The target is a DUF3090 family protein from Chloroflexota, possibly just one domain of it: MCPDRRGKRGCEVSPEFLGLSRVDFVTVGTVGPPGRRTFYLQAGQGDLLVSLIIEKEHAAALSLGVQQLLEQLGGVPEETPIPTELELRQPLRPLFRVGSLGLGYDPQEDALVLIARAPVEEGREAPEVHLWCSRAQMYALAEHAAEVVAAGRPRCPLCDEPLEPDERHVCVRGNGRRWLFRLDE

The starting design is a 68-residue minibinder: LPNFNFIDINAELSRIPSFVELLEEEETEEMVRAVYRLKDGRIATVTMYKDKNGPPILGWIEIRDPPQ

A model of the two together, with the target as the first chain:
Amino acid sequence: MCPDRRGKRGCEVSPEFLGLSRVDFVTVGTVGPPGRRTFYLQAGQGDLLVSLIIEKEHAAALSLGVQQLLEQLGGVPEETPIPTELELRQPLRPLFRVGSLGLGYDPQEDALVLIARAPVEEGREAPEVHLWCSRAQMYALAEHAAEVVAAGRPRCPLCDEPLEPDERHVCVRGNGRRWLFRLDE
Amino acid sequence: LPNFNFIDINAELSRIPSFVELLEEEETEEMVRAVYRLKDGRIATVTMYKDKNGPPILGWIEIRDPPQ
Repeated sequence: MCPDRRGKRGCEVSPEFLGLSRVDFVTVGTVGPPGRRTFYLQAGQGDLLVSLIIEKEHAAALSLGVQQLLEQLGGVPEETPIPTELELRQPLRPLFRVGSLGLGYDPQEDALVLIARAPVEEGREAPEVHLWCSRAQMYALAEHAAEVVAAGRPRCPLCDEPLEPDERHVCVRGNGRRWLFRLDE
Repeated sequence: LPNFNFIDINAELSRIPSFVELLEEEETEEMVRAVYRLKDGRIATVTMYKDKNGPPILGWIEIRDPPQ
């Protein structure tokens, strides 16, 4: 965990708590067939690899929240390298399933902070993970999470464009015929 | 932090396809909380803090399984 550091923010270790004070990477990904994909939030620091099961809605909300927060912070500084290796790392062994996902900002470190907490069960403390991530890492995460969430959307059978729910799609490849496609309700 | 607009985040959340119904919204001087029903019956609770000189946490999303 963080055995050589004491009193630092996010470097407290217990069975119910793990803090990564500056991740080397953070990502979201899925495993499984369409319609039955399991979503994961994953981060690493040094020899530590943290994998957590999340819901699609956690990933979608995280993407939106990170985009809003970065916009208010002024974005990623110019000429900052943006991470591109966003695949899930092996071994994929989740610590817990996330019930609550939080987003914060640490101005002293200039880091976005992800807080993941298991569902609360009566009489027990919920396991919790804290992740300090750079602006560039979170920028890449937000864009990737949106892409991963969108990957399960149905596509028009004629032009192969992904469709939004409740969107009426008029396909130009229908050769003058209107093809209206909506997600089933 | 500069002027964080929690209302804009709630508007964006309502556009997520699985967020089908806003059940409840509460606003105090410290936070805004919204409770959504998801398409499959799960409940999402979103909390956004109104932060002038803030703590490190700006907001939460909790997802609970559907009631019995």

The site combines a strand edge with a neighbouring helix. The binder's strand 4 pairs with the target strand running from G99 to Y105, laying W60 across the sheet. The binder's N-terminal loop and helix 1 follow the target helix from Q72 back toward A60, and binder S18, F19, L38 and R42 gather around target E57. All structures and binding outcomes here come from computation, with no experiment behind them. Each variant is compared with the parent sequence, meaning the best design so far.

## Variant 1: F4→L

Binder F4, in the N-terminal loop, rests against target L69 and makes a backbone hydrogen bond to Q72. With F4→L, the binder is predicted to bind about as strongly as the parent sequence.

L4 has no stable contact. Elsewhere, binder P55 picks up target Y105 and binder I57 loses target I115. The ring seems dispensable in this background, but the parent sequence keeps F4.

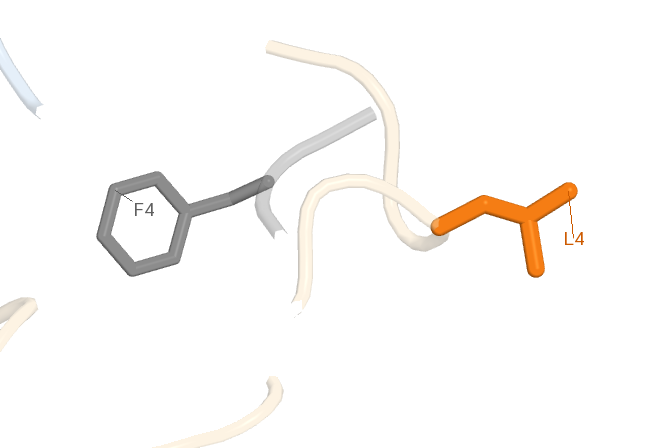
F4→L with the old binder laid onto the new pose, old side chain gray and new orange; target residues would be blue, but none is close enough to draw. Throughout, dashed lines are the polar contacts of just the one model drawn; the description keeps to bonds found in a majority of the models.

## Variant 2: G59→D

Binder G59 sits in strand 4, its backbone hydrogen-bonded to that of target L103. The call for G59→D is that predicted binding is sharply down.

The variant cannot be placed on the target with confidence, so any explanation is tentative. Aspartate is a poor strand former, and it probably pushes a charge into a tight, nonpolar space. G59 stays.

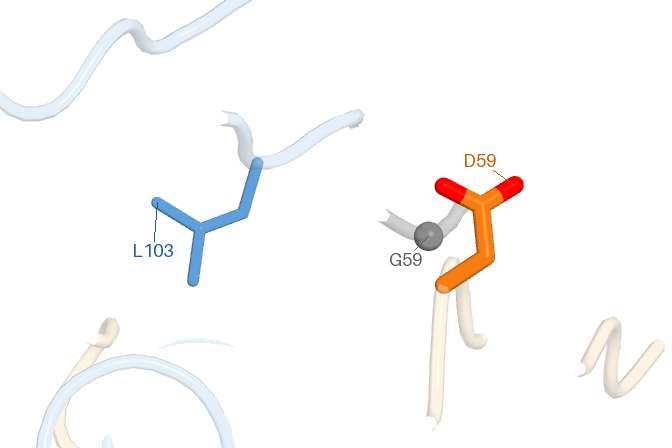
G59→D beside target L103, with the variant laid onto the earlier design's pose.

## Variant 3: I63→V

Further along strand 4, binder I63 touches target E55, E57 and H58 and pairs with the backbone of G99. The thing to know about I63→V is that it leaves the modelled interaction essentially alone.

V63 keeps all of this except the E57 contact, and binder S18 also stops leaning on E57. Valine is β-branched like isoleucine and probably supports the strand equally well. With no clear gain, I63 stays.

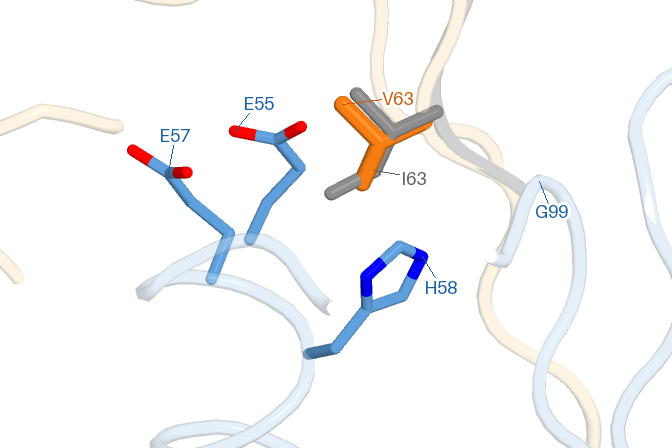
I63→V with target E55, E57, H58 and G99.

## Variant 4: E62→A

Binder E62, also in strand 4, lies against target S100. Compared with the parent sequence, the E62→A variant loses heavily on predicted affinity.

A62 still touches S100, so the contacts don't explain the drop. Alanine may give the paired strand less support, or a polar side chain may matter beside the serine. The mutation is dropped.

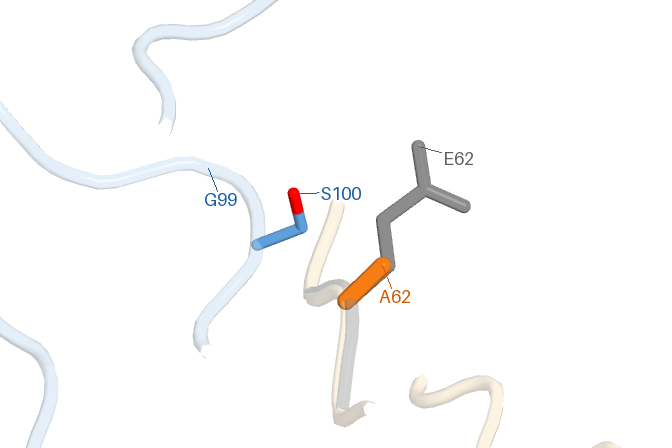
E62→A with target G99 and S100.

## Variant 5: L13→E

Binder L13, in helix 1, contacts target A61. Should the binder carry L13→E, its affinity is expected to hold roughly steady.

E13 makes no lasting contact, and binder I9 loses target Q68. However, binder N5 gains a backbone hydrogen bond to Q68, F6 reaches target G65, and I16 reaches target A61. These adjustments may offset the missing leucine. The parent sequence is unchanged.

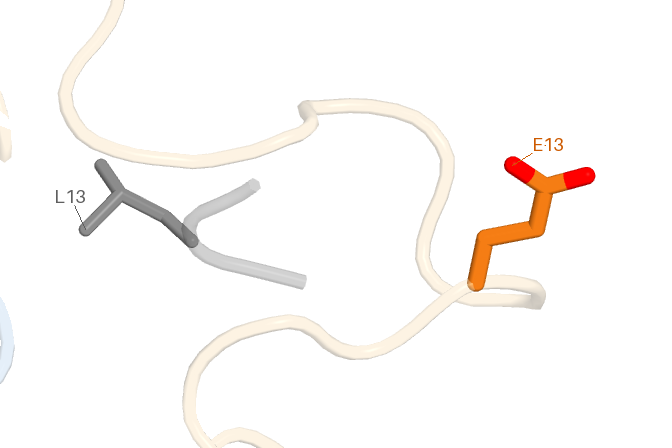
L13→E with the old binder laid onto the new pose and no target residue near enough to draw.

## Variant 6: I9→F

Binder I9, earlier in helix 1, touches target Q68. The I9→F binder is predicted to bind more strongly than the parent sequence.

F9 lies over target L64 and G65, and binder N5 gains a backbone hydrogen bond to Q68. A glycine leaves a shallow hollow on a helix surface, which a flat ring can plausibly cover while meeting the adjacent leucine. I9→F is carried forward.

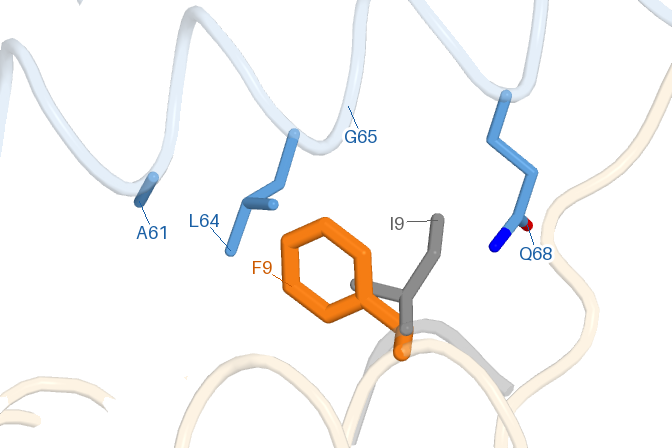
I9→F with target A61, L64, G65 and Q68.

## Variant 7: I16→A

Binder I16, in the loop after helix 1, contacts target A60 in the current parent sequence. For I16→A, the computed call is that binding is down.

A16 has no consistent contact with the target. A methyl group is probably too short to reach from this loop to the target helix, leaving nonpolar surface uncovered. The mutation is not kept.

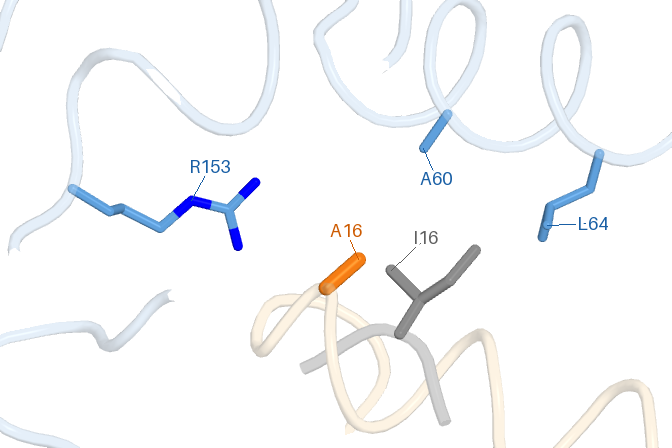
I16→A with target A60, L64 and R153.

## Variant 8: N3→H/I16→Y

Binder N3, in the N-terminal loop, makes a backbone hydrogen bond to target Q72, while I16 touches target A60. Together, N3→H/I16→Y strengthens the predicted interaction.

H3 keeps the same backbone bond. Y16 extends from A60 to target L64 and V149, and binder L13 now meets L64 too. Broader coverage by the ring would fit the loss seen with alanine, but neither mutation is tested alone, so the credit stays with the pair. Both enter the parent sequence.

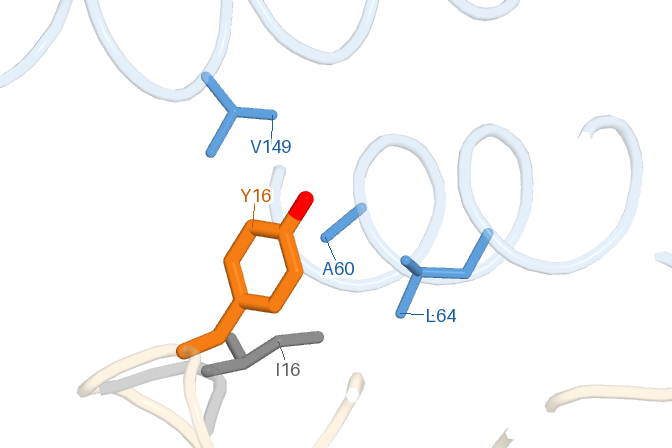
I16→Y with target A60, L64 and V149.

## Variant 9: L13→M/F19→E

Binder L13 now touches target A61 and L64, and F19, in the loop after helix 1, sits against target E57. The L13→M/F19→E variant falls far behind the parent sequence on predicted affinity.

The pose shifts. M13 moves to target K56, E57 and A60, E19 holds no contact, and the binder's N-terminus loses target L73, Y105 and P107. Repulsion between E19 and E57 is plausible, though the methionine could also be responsible. Neither is kept.

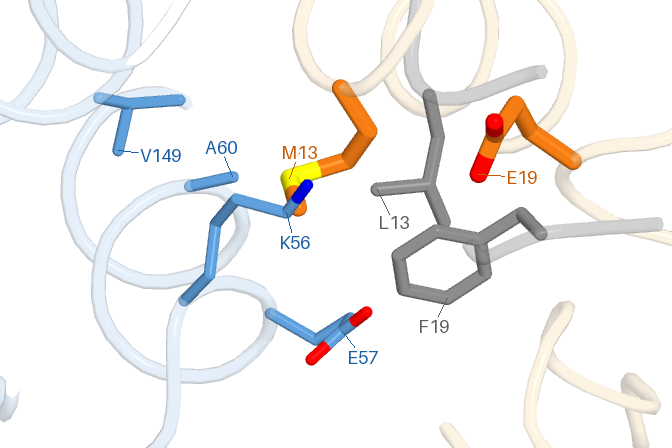
L13→M/F19→E with target K56, E57, A60 and V149, the old binder laid onto the new pose.

## Variant 10: L38→P

Binder L38 reaches from strand 2 to target E57. If the binder carries L38→P, its affinity is expected to fall steeply.

No reliable bound arrangement emerges. Proline lacks the backbone NH used in strand pairing and restricts backbone geometry, so the damage may extend to the binder's own sheet. L38 stays.

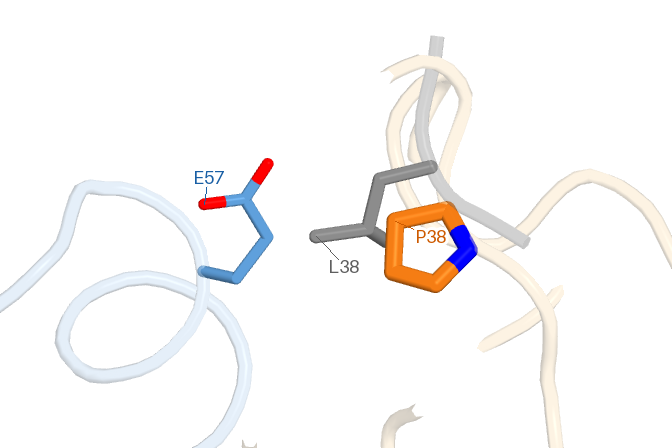
L38→P beside target E57.

## Variant 11: P2→Y/S18→Y

Binder P2, at the N-terminus, nestles among target L69, Q72, L73 and Y105. Loop residue S18 touches and hydrogen-bonds to target E57. With P2→Y/S18→Y, the binder is predicted to bind more weakly than the parent sequence.

Y2 keeps its neighbours except Q72, while Y18 touches target K56 and E57 without the hydrogen bond. Binder L1, F4 and Y16 lose target P107, L69 and L64, respectively. Either ring may be displacing nearby residues, and the pair is dropped.

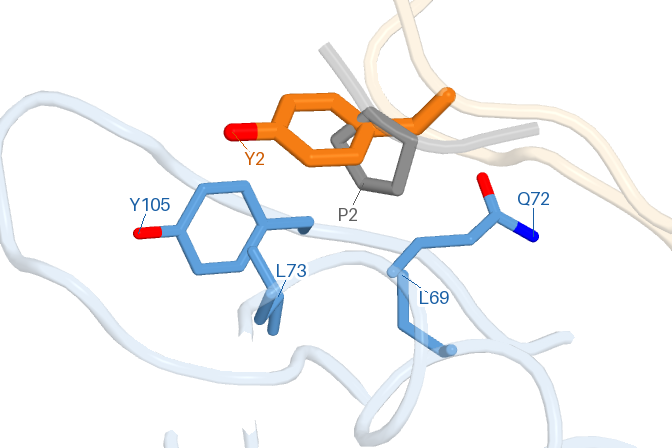
P2→Y with target L69, Q72, L73 and Y105.

## Variant 12: F4→L/F9→N

Binder F4 now contacts target G65, Q68, L69 and L103, while F9 covers target A61, L64 and G65. The prediction for F4→L/F9→N is that binding is far down.

L4 only grazes Q68, and N9 only brushes L64, G65 and Q68. Binder P2 also loses target L73, and Y16 loses L64. Small, polar asparagine is a likely cause, since F4→L was tolerated earlier. However, F4 has more neighbours in this background, so both changes may matter. Both rings stay.

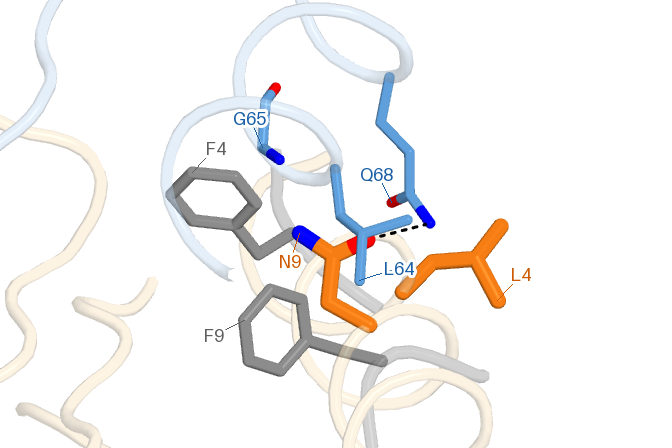
F4→L/F9→N with target L64, G65 and Q68, the old binder laid onto the new pose.

## Variant 13: H3→Y/G59→Y

Binder H3 and G59 both bond through their backbones, to target Q72 and L103 respectively. H3→Y/G59→Y greatly weakens the modelled interaction.

Y3 makes only glancing contact with target Q68 and Q72. Y59 keeps the strand pairing, touches G65 and L103, and hydrogen-bonds to the backbone of target A61 and L62. Meanwhile, binder F4 loses L69 and L103, and Y16 loses L64. Y59 may be crowding out existing contacts, which would fit the aspartate result, but Y3's share is unknown. Neither is kept.

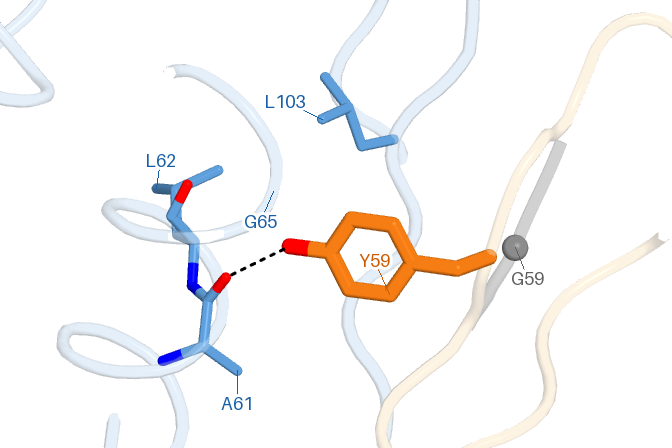
G59→Y with target A61, L62, G65 and L103.

## Variant 14: E62→T

Binder E62 lies against target S100 in the paired strands. Against the parent sequence, the E62→T variant wins on predicted affinity.

T62 keeps that contact and adds a hydrogen bond to S100, although binder F9 loses target G65. Threonine favors strands and offers a short hydroxyl partner for serine. Since alanine fared badly, simply removing the charge is unlikely to explain the gain. E62→T is carried forward.

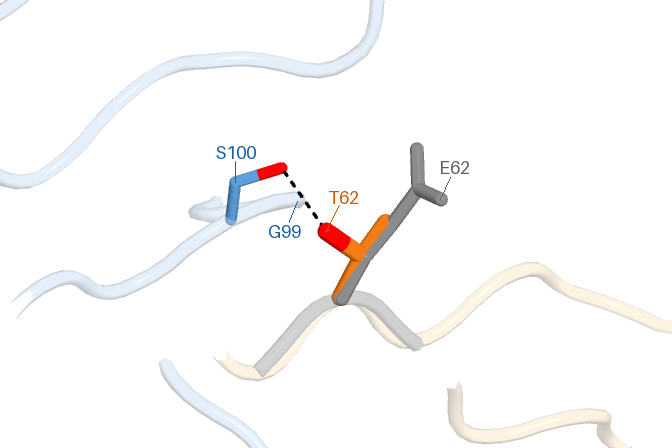
E62→T with target G99 and S100.

## Variant 15: E12→M/L13→M

In helix 1, binder E12 touches target L64, and L13 touches A61 and L64. Should the binder carry E12→M/L13→M, its computed affinity drops a long way.

The methionines keep the same partners, so the contacts offer no explanation. L13→M appears in both this pair and the one with F19→E, which makes it suspect, but it is never isolated and glutamate was tolerated there earlier. The pair is discarded.

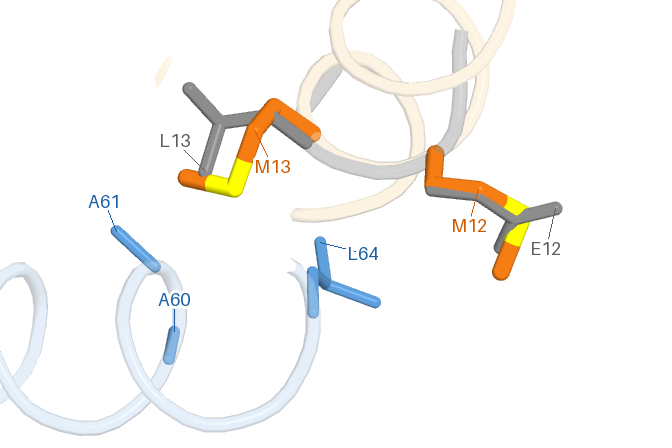
E12→M/L13→M with target A60, A61 and L64.

## Variant 16: L1→I

Binder L1, at the tip of the N-terminal loop, now rests on target P107. The L1→I binder is predicted to bind about as strongly as the parent sequence.

I1 keeps that contact. Binder H3 gains a hydrogen bond to target Q72, while binder I57 loses target V113. A chain end probably has the freedom to accommodate either isomer. L1 stays.

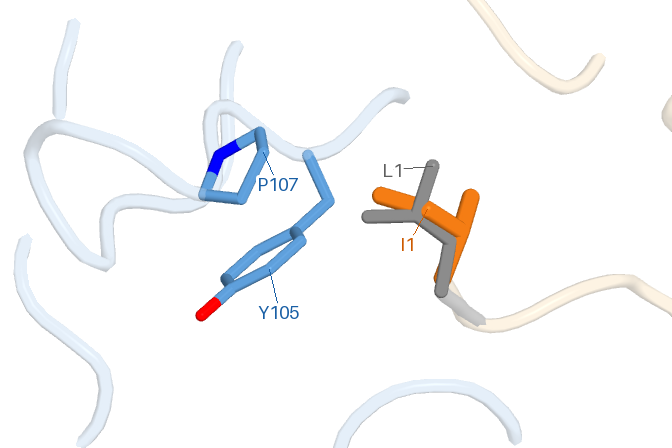
L1→I with target Y105 and P107.

## Variant 17: F19→I

Binder F19 sits against target E57. The call for F19→I is a fall in predicted binding.

I19 has no persistent target contact. Binder F9, R42 and I61 gain packing contacts, but L1 loses target P107, and P2 and H3 lose target Q72. The ring may both cover the aliphatic stem of E57 and help position the binder, jobs that isoleucine seems to do less well. F19 stays.

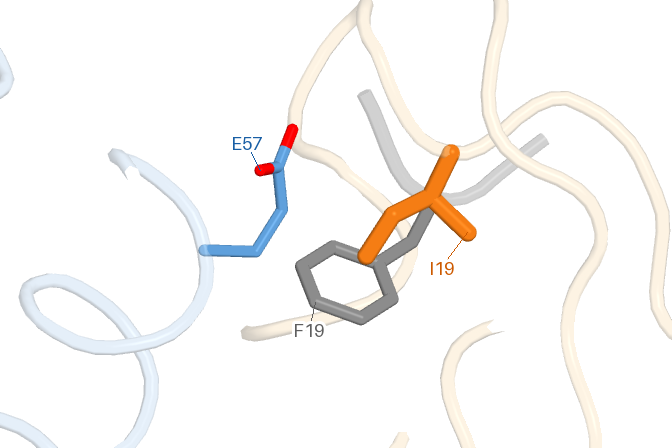
F19→I beside target E57.

## Variant 18: I63→F

Binder I63 fits against target E55, E57 and H58 while pairing with G99. The thing to know about I63→F is that it greatly weakens the predicted interaction.

F63 keeps the backbone bond but loses E55. Farther away, binder I57 loses target G102 and L103, and P2 loses target L69. Given that valine was tolerated, this position probably suits a compact, β-branched residue, and a ring may unsettle the whole strand. The mutation is dropped.

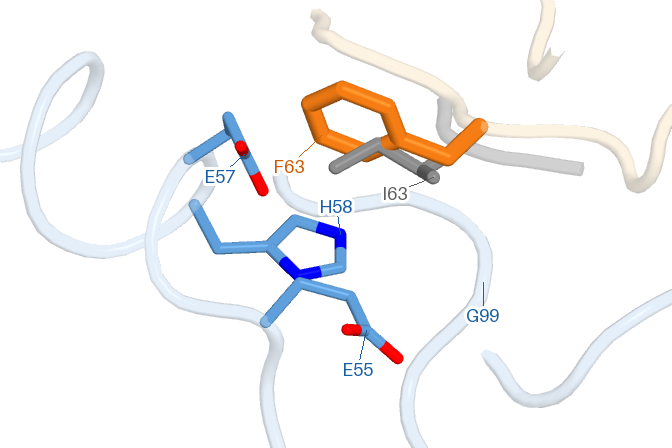
I63→F with target E55, E57, H58 and G99.

## What this target wants from a binder

The best design overall is variant 14, carrying N3→H/I9→F/I16→Y/E62→T: LPHFNFIDFNAELSRYPSFVELLEEEETEEMVRAVYRLKDGRIATVTMYKDKNGPPILGWITIRDPPQ

Its predicted binding is far better than the starting design's, and its modelled interface is confident.

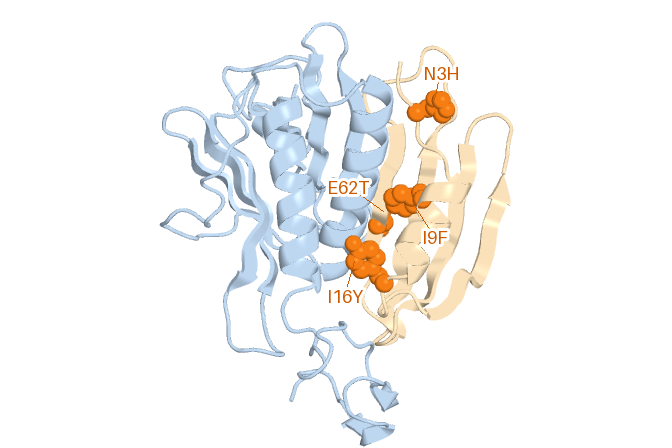
The final complex, target pale blue and binder pale orange, with side chains that differ from the start shown as orange spheres.

The predictions favor an intact binder strand paired with target G99 to Y105. That means glycine at binder position 59, threonine at 62 opposite target S100, and isoleucine or valine at 63. Binder I57, L58, W60 and I61 supply the surrounding nonpolar contacts, though none was varied.

Along the target helix, the predictions favor aromatic coverage, with binder F9 over target A61 and L64, and Y16 over A60, L64 and V149. The support for Y16 comes jointly with H3. Binder P2 and F4 cover the region around target L69, while position 1 accepts leucine or isoleucine. Around target E57, the favored arrangement keeps binder F19 and L38, the S18 hydrogen bond, and the R42 salt bridges to E55 and E57.

The predictions argue against aspartate at binder position 59, proline at 38, alanine at 16 or 62, isoleucine at 19 and phenylalanine at 63. Tyrosine at 2, 3, 18 or 59, leucine at 4 with asparagine at 9, methionine at 12 or 13, and glutamate at 19 also call for caution, although those losses all come from paired mutations. Added bulk appears useful where it covers open target surface and costly where it crowds the paired strands.